The target is a DNA-binding helix-turn-helix protein.

Target sequence: MNNRIEEYGKPLGLSQHRLGKKIGISRVSINKIETGKTVPSLKIANDIANVLSVYIYQIFDLDGTGSYECQNCQCSR

Starting nanobody, numbered sequentially along the chain: QVQLQESGGGLVQPGGSLRLSCAASGRTDNIVNMSWFRQAPGKEREFVAVALIRNGNKFYADSVQGRFTVSRDDAKNTVYLQMNSLKPEDTAVYYCAISKLGYRNRLKIYWGQGTQVTVSS

Co-folded model of the target and the binder:
């Protein structure tokens, strides 16, 4: 699954290690998610979104279109 | 375009304190975080602190945790960095940065010009 974890984490000072610590998973697990080797559980994806302070659709390419836009929800800013 | 103006830098003795300010003006819509970075001579720019707008979370580099505090004035689009217990190792040019959402929620980072902080006896 394509994602923007690195893009959103970089200005926050979040390495894979630091992000993993904040959500309670290993750096290796973060790396597999970030590189698209695994699809995170709904809980892990939501925890990542909360740490990055953005919505899950802004981080994960949920519909495969590469738009990263809300399709079926009311978007707030 | 958005414009950033840092202030509050200067010369201070070890153990002293300074407060940096950064005001954002111009196109300030869709800001998602406001942050501080620093660059010492001969070193790469490094993360210091960030304030996230939506959820109010704050993150700090390990080297400043417990000594520095980031805060915001929402009404003025201004971020502050309170620096306490300053050490010679904190000597650097401090840069304000903001992250804005652009087309298709791409993140774009904007930088200020920097303010010098010198910690020396």
């Amino acid at each position: 699954m394509n994602n923007r974890i690195e893009e959103y984490g970089k200005p926050l000072g979040l390495s894979q290690h630091r992000l993993g610590k904040k959500i309670g998973i290993s750096r290796v697990s973060i790396n597999k998610i970030e590189t698209g080797k695994t699809v995170p559980s709904l809980k892990i994806a939501n925890d990542i979104a909360n740490v990055l302070s953005v919505y899950i659709y802004q981080i994960f390419d949920l519909d495969g279109t590469g738009s990263y836009e809300c399709q079926n929800c009311q978007c707030s800013r | 375009q958005v414009q950033l103006q840092e202030s509050g830098g200067g010369l201070v003795q070890p153990g002293g304190s300074l407060r940096l300010s950064c005001a954002a003006s111009g196109r300030t819509d869709n800001i998602v975080n406001m942050s501080w970075f620093r660059q010492a001579p001969g070193k790469e720019r490094e993360f210091v602190a960030v304030a996230l707008i939506r959820n109010g979370n704050k993150f700090y580099a390990d080297s400043v945790q417990g000594r520095f505090t980031v805060s915001r004035d929402d009404a003025k689009n201004t971020v502050y960095l309170q620096m306490n217990s300053l050490k010679p190792e904190d000597t650097a040019v401090y840069y304000c940065a903001i992250s804005k959402l652009g087309y298709r929620n791409r993140l774009k980072i904007y930088w200020g010009q920097g303010t010098q902080v010198t910690v020396s006896s």

All structures and effects described here come from computation, not from experiment.

## Variant 1: positions 105 and 106

What do N105->Y and R106->K do in the nanobody's CDR3?

Result: They are expected to hurt badly, so the starting design remains the parent sequence, the best so far. The side chain of binder N105 hydrogen-bonds to target Q58 and the backbone of Y68. Tyrosine trades these bonds for packing against target Y57, Q58, Y68 and E69. Binder K106 keeps the salt bridge to target E7 but no longer lies against R4. Either substitution could be responsible.

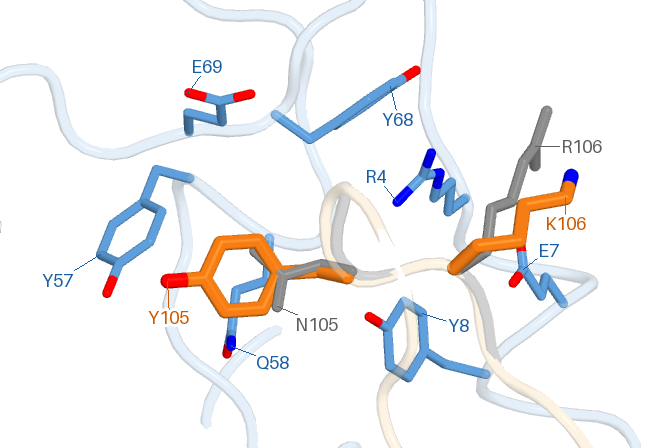
N105->Y and R106->K near target R4, E7, Q58 and Y68, with old side chains in gray, new ones in orange and target residues in blue. The close-ups each come from a single predicted structure, whose polar contacts are dashed; a bond that most other predictions lack is treated as absent in the text.

## Variant 2: positions 33 and 59

How does the binder fare with N33->D in CDR1 and F59->E in CDR2?

Result: The pair is expected to hurt greatly. In the parent, both binder residues touch target L12, and F59 also rests on L14 and K22. The variant cannot be placed reliably on the target, so its contacts are unknown. Burying negative charges against leucines is a plausible cost, as is losing the aromatic ring.

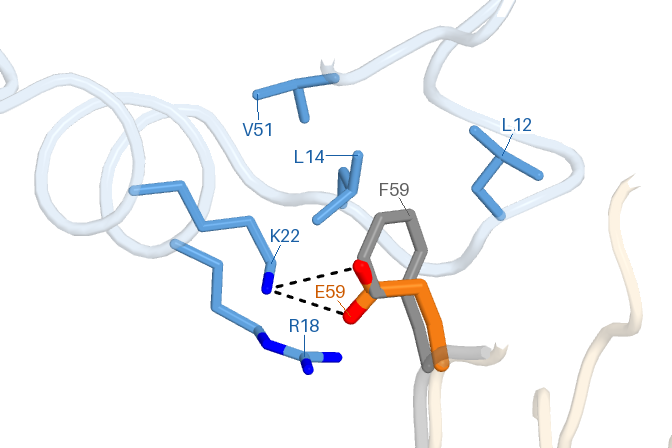
F59->E with target L12, L14, R18, K22 and V51.

## Variant 3: positions 99 and 104

What follows from S99->D and R104->I in CDR3?

Result: This combination is expected to hurt severely. Binder S99 only grazes target P11, while binder R104 lies against target S67 and makes a backbone hydrogen bond to R4. No dependable model of the new complex emerges. Aspartate may be poorly suited beside a nonpolar proline, or branched isoleucine may disturb the loop.

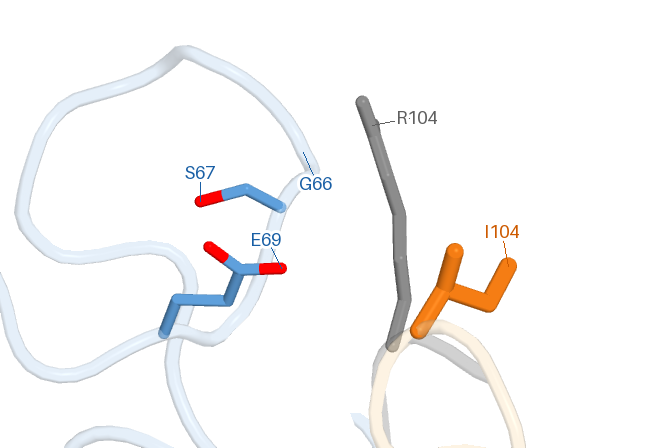
R104->I with target G66, S67 and E69.

## Variant 4: positions 32 and 99

What is the effect of V32->Y in CDR1 together with S99->A in CDR3?

Result: They are expected to help, and this variant becomes the parent sequence. Binder V32 makes no consistent contact, whereas tyrosine reaches target Y8, L12 and V54 and hydrogen-bonds to the backbone of target L52. Binder A99 has no stable contact, and binder N57 gains a bond to the backbone of target V51. A ring that covers a hydrophobic patch while anchoring its hydroxyl is the likelier source of the gain, though the substitutions are not tested separately.

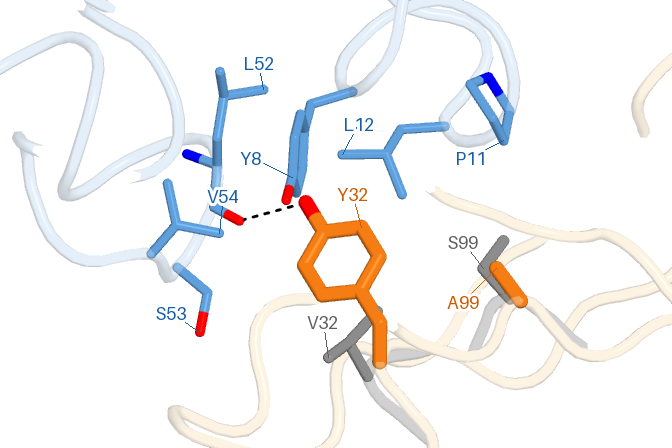
V32->Y and S99->A with target Y8, P11, L12, L52 and V54.

## Variant 5: positions 32 and 105

What happens with Y32->I and N105->Y?

Result: The two are expected to hurt considerably. Isoleucine at binder position 32 still meets target Y8, but gives up L12, V54 and the bond to the target's L52 backbone. Binder Y105 again replaces hydrogen bonds to target Q58 and Y68 with packing, here on Y68 and E69. Tyrosine at 105 has now appeared in two poor variants, which casts suspicion on it without isolating it.

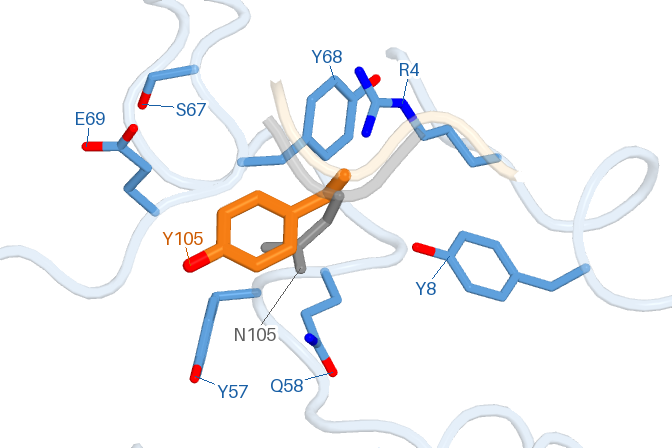
N105->Y with target R4, Y8, Q58, Y68 and E69.

## Variant 6: position 33

What does N33->A do on its own in CDR1?

Result: It is expected to help, and it joins the parent sequence. Binder N33 presses against target L12, which alanine only brushes. Nearby, binder S35 gains a hydrogen bond to the backbone of target P11 and binder A99 settles against that proline, although binder N55 loses some contacts with target N50 and S53. Removing a polar amide from beside a leucine may let the surfaces fit more comfortably.

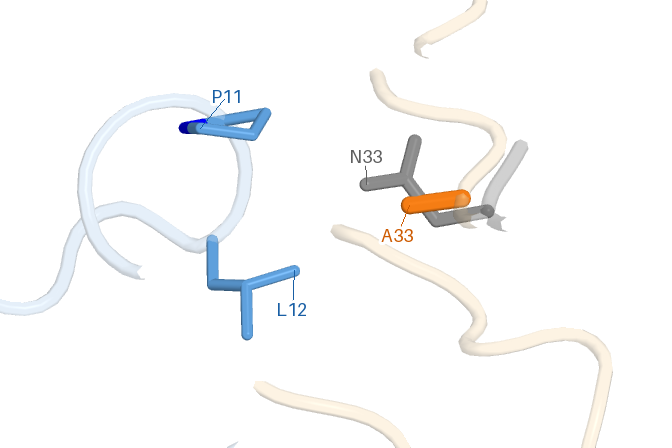
N33->A with target P11 and L12.

## Variant 7: positions 52 and 101

How do L52->A in CDR2 and L101->T in CDR3 affect the design?

Result: Together they are expected to help, and both are carried into the parent sequence. Binder L52 sits against target L12 and S53, while alanine makes only glancing contact. Binder T101 touches target Y8, as the leucine does. Binder R54 and N55 regain hydrogen bonds to target S53 and N50, respectively, and N55 also bonds to S53 through its backbone. A smaller residue at 52 may let CDR2 settle better, but the gain belongs to the pair.

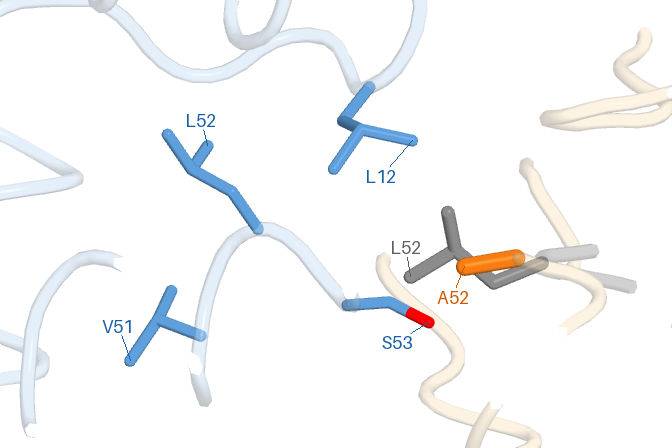
Binder L52->A with target L12, V51, L52 and S53.

## Variant 8: positions 50 and 101

What comes of combining V50->F in CDR2 with T101->S in CDR3?

Result: The variant is expected to hurt substantially. Binder F50 contacts target L12 just as valine does, so its bulk brings no new partner. Binder S101, lacking threonine's methyl group, scarcely reaches target Y8. Binder N57 and F59 also lose their contacts with target V51. Crowding around CDR2 and thinner packing on Y8 are both possible causes.

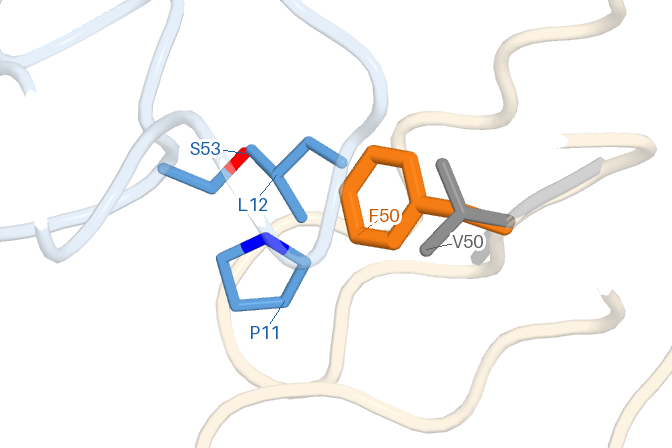
V50->F with target P11, L12 and S53.

## Variant 9: position 106

What happens when R106->G is made alone in CDR3?

Result: It is expected to hurt a great deal. Binder R106 forms a salt bridge with target E7 and lies along target R4, despite their like charges. Glycine gives up both interactions, and neighboring binder N105 loses its backbone hydrogen bonds to target R4 and Y8. The arginine therefore seems to supply a charge partner and also to steady a loop that glycine makes more flexible.

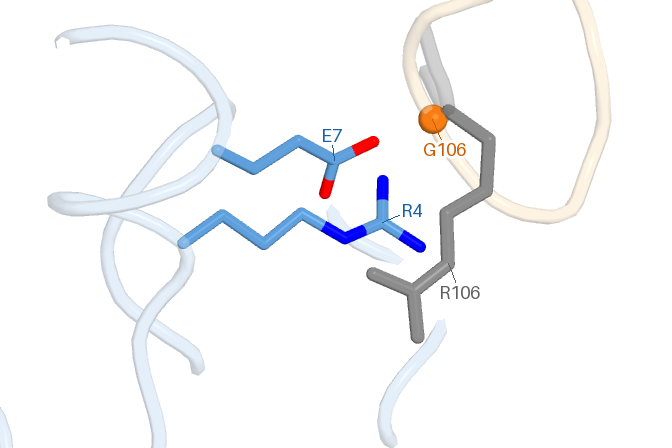
R106->G with target R4 and E7.

## Variant 10: position 107

How does the CDR3 substitution L107->R turn out?

Result: This one is expected to hurt heavily. Binder L107 nestles against target E7, Y8 and P11. Arginine retains E7 and P11 and adds a hydrogen bond to the E7 backbone, but it loses Y8 and forms no salt bridge with E7. Binder Y32 also drops its bond to the backbone of target L52. The site appears to suit a compact hydrophobic side chain better than a long charged one.

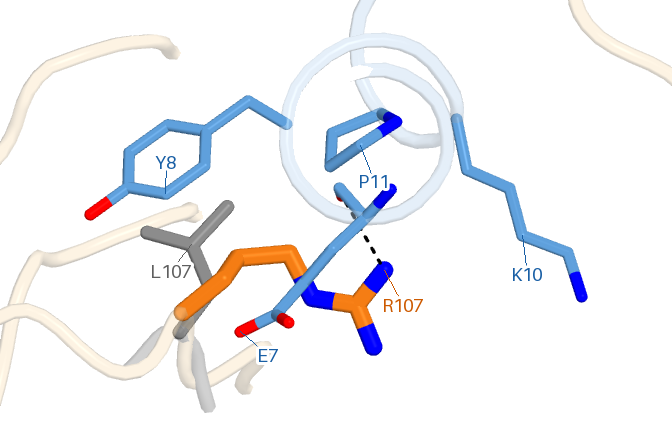
L107->R with target E7, Y8, K10 and P11.

## Variant 11: positions 32 and 57

What do Y32->T in CDR1 and N57->Y in CDR2 do?

Result: They are expected to hurt markedly. In the current parent, binder Y32 packs against target Y8, L12, L52 and V54 and hydrogen-bonds to the backbones of Y8 and L52. Threonine merely grazes V54. Binder N57 bonds to the backbones of target N50 and V51, whereas tyrosine only leans on V51. Both positions lose hydrogen bonds, so either could explain the drop.

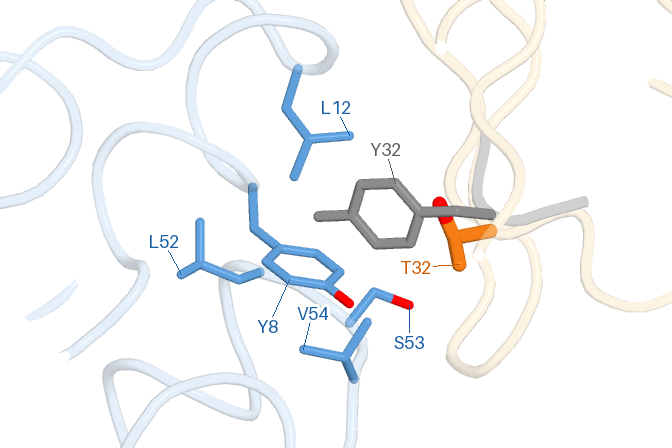
Y32->T with target Y8, L12, L52, S53 and V54.

## Variant 12: positions 32 and 106

What is the outcome of Y32->R with R106->H?

Result: These substitutions are expected to hurt sharply. Binder R32 leaves the hydrophobic patch that tyrosine covers and only skims target Q58, suggesting that length cannot stand in for the ring. Binder H106 hydrogen-bonds to target R4 and E7, but histidine is mostly uncharged at neutral pH and the salt bridge disappears. The individual costs are unknown.

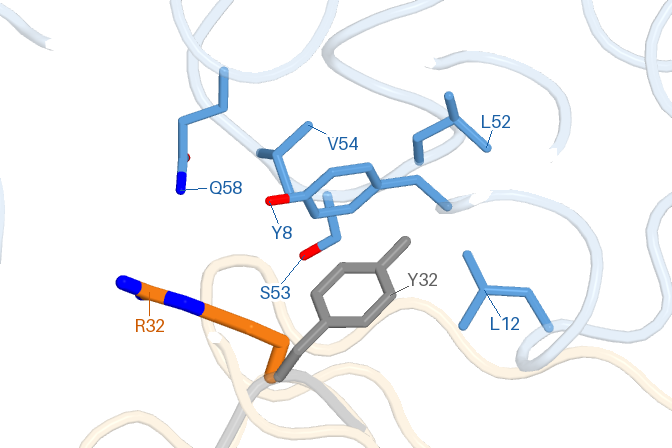
Y32->R with target Y8, L12, L52, V54 and Q58.

## Variant 13: positions 32 and 101

What if Y32->V and T101->L restore the starting residues at these positions?

Result: The double reversion is expected to hurt badly. Binder V32 again has no lasting contact with the target, and binder L107 slips off target P11. Binder L101 meets target Y8 just as threonine does. The contacts point mainly to the missing tyrosine, although leucine may contribute.

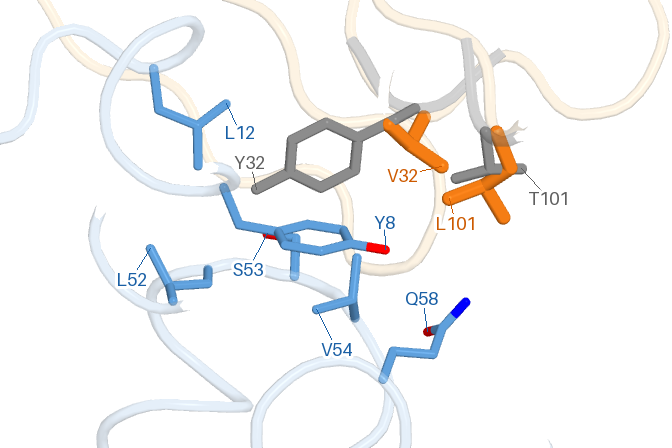
Y32->V and T101->L with target Y8, L12, L52, V54 and Q58.

## Variant 14: positions 32 and 56

How does the design respond to Y32->N in CDR1 and G56->N in CDR2?

Result: The pair is expected to hurt, though less than the other variants that replace Y32. Binder N32 only brushes target Y8, S53 and V54, without the tyrosine's packing or hydrogen bonds. Binder G56 lightly touches target S53, while asparagine makes no steady contact, and the bonds from binder R54 and N55 to S53 are rearranged or lost. The contacts do not explain the milder decline.

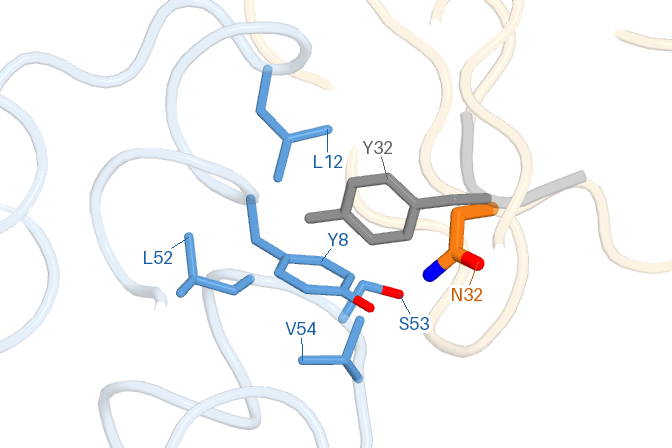
Y32->N with target Y8, L12, L52, S53 and V54.

## Variant 15: positions 35 and 109

What do S35->W in CDR1 and I109->F in CDR3 bring?

Result: They are expected to hurt severely. Both binder positions face target P11, with S35 just reaching it and I109 packed against it. The prediction gives no trustworthy arrangement for this variant. Two larger aromatic side chains may overfill the space around the proline or disturb the nanobody's own packing.

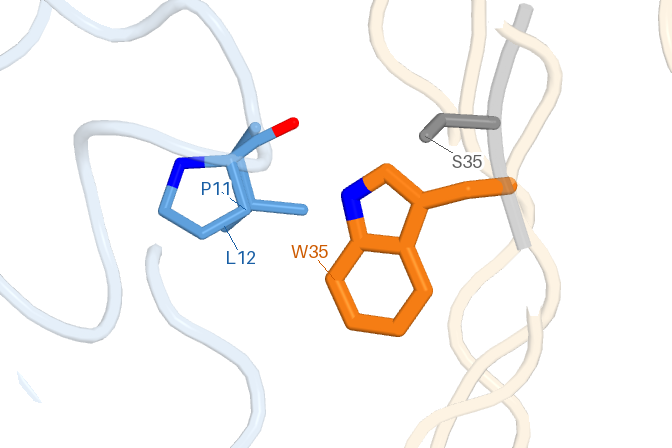
S35->W with target P11 and L12.

## Variant 16: positions 55 and 105

What happens with N55->K in CDR2 and N105->E in CDR3?

Result: This variant is expected to hurt greatly. Binder K55 hydrogen-bonds to target N50 but loses the asparagine's bonds to target S53 and the N50 backbone. Binder E105 keeps a backbone bond to target R4 while losing those to Y8 and Y68. New salt bridges, from binder D62 to target R18 and binder R104 to target E69, do not compensate. Short neutral amides seem to suit these backbone-facing sites better than longer charged groups.

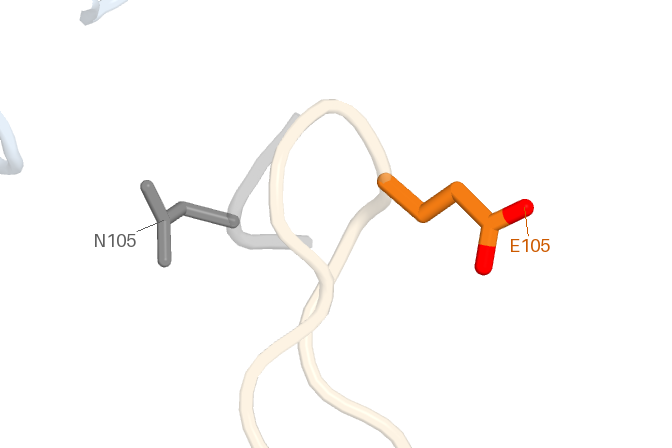
N105->E with the old binder laid onto the new pose, and no target residue close enough to be drawn.

## Variant 17: position 57

What does N57->D do by itself in CDR2?

Result: It is expected to hurt, so the parent sequence stands. Binder N57 hydrogen-bonds to the backbones of target N50 and V51, while aspartate barely reaches them, and binder F59 also loses its packing on V51. The two side chains are nearly the same shape, but aspartate cannot donate a hydrogen bond and would be repelled by backbone carbonyls. This suggests that the site needs a donor.

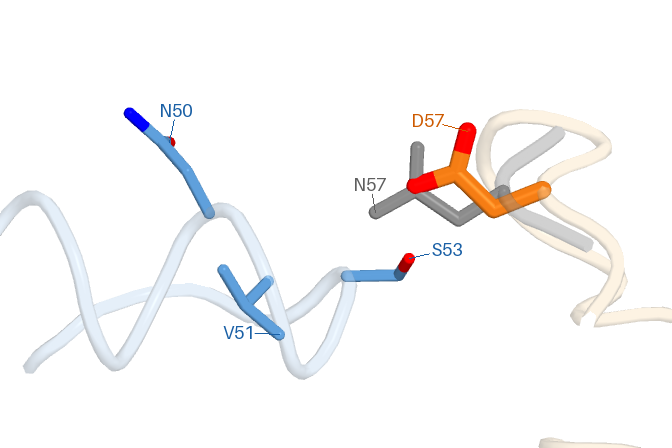
N57->D with target N50, V51 and S53.

## The final design and the target's preferences

The best design is variant 7, which carries V32->Y, N33->A, L52->A, S99->A and L101->T. It is predicted to be far better than the start, and its interface is modelled with confidence.

Final sequence: QVQLQESGGGLVQPGGSLRLSCAASGRTDNIYAMSWFRQAPGKEREFVAVAAIRNGNKFYADSVQGRFTVSRDDAKNTVYLQMNSLKPEDTAVYYCAIAKTGYRNRLKIYWGQGTQVTVSS

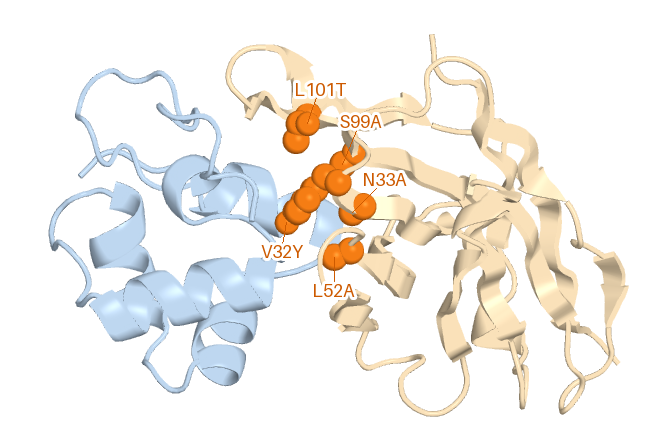
The whole final complex, with the target in pale blue, the binder in pale orange and side chains that differ from the start as orange spheres.

The predictions favor hydrophobic cover over target Y8, P11 and L12, supplied by binder Y32, F47, V50, F59, L107 and I109. Tyrosine at 32 combines packing with hydrogen bonds to the target backbone, and every variant replacing it fares worse, although each carries a second substitution. Small residues suit the surrounding positions, with alanine favored at 33 and, as parts of pairs, alanine at 52 and 99 and threonine at 101.

Around this patch, the predictions favor neutral hydrogen-bond donors: binder N55 and N57 facing target N50, V51 and S53, and binder N105 facing the backbone of target Y68. Arginine is preferred at binder 106, where it pairs with target E7 and appears to support the CDR3 backbone bonds to target R4 and Y8.

The clearest substitutions to avoid are glycine at binder 106, arginine at 107 and aspartate at 57. With less certainty, the predictions also disfavor new charges against the hydrophobic patch, larger aromatics at binder 35, 50 and 109, and tyrosine or charged residues in place of the interface asparagines.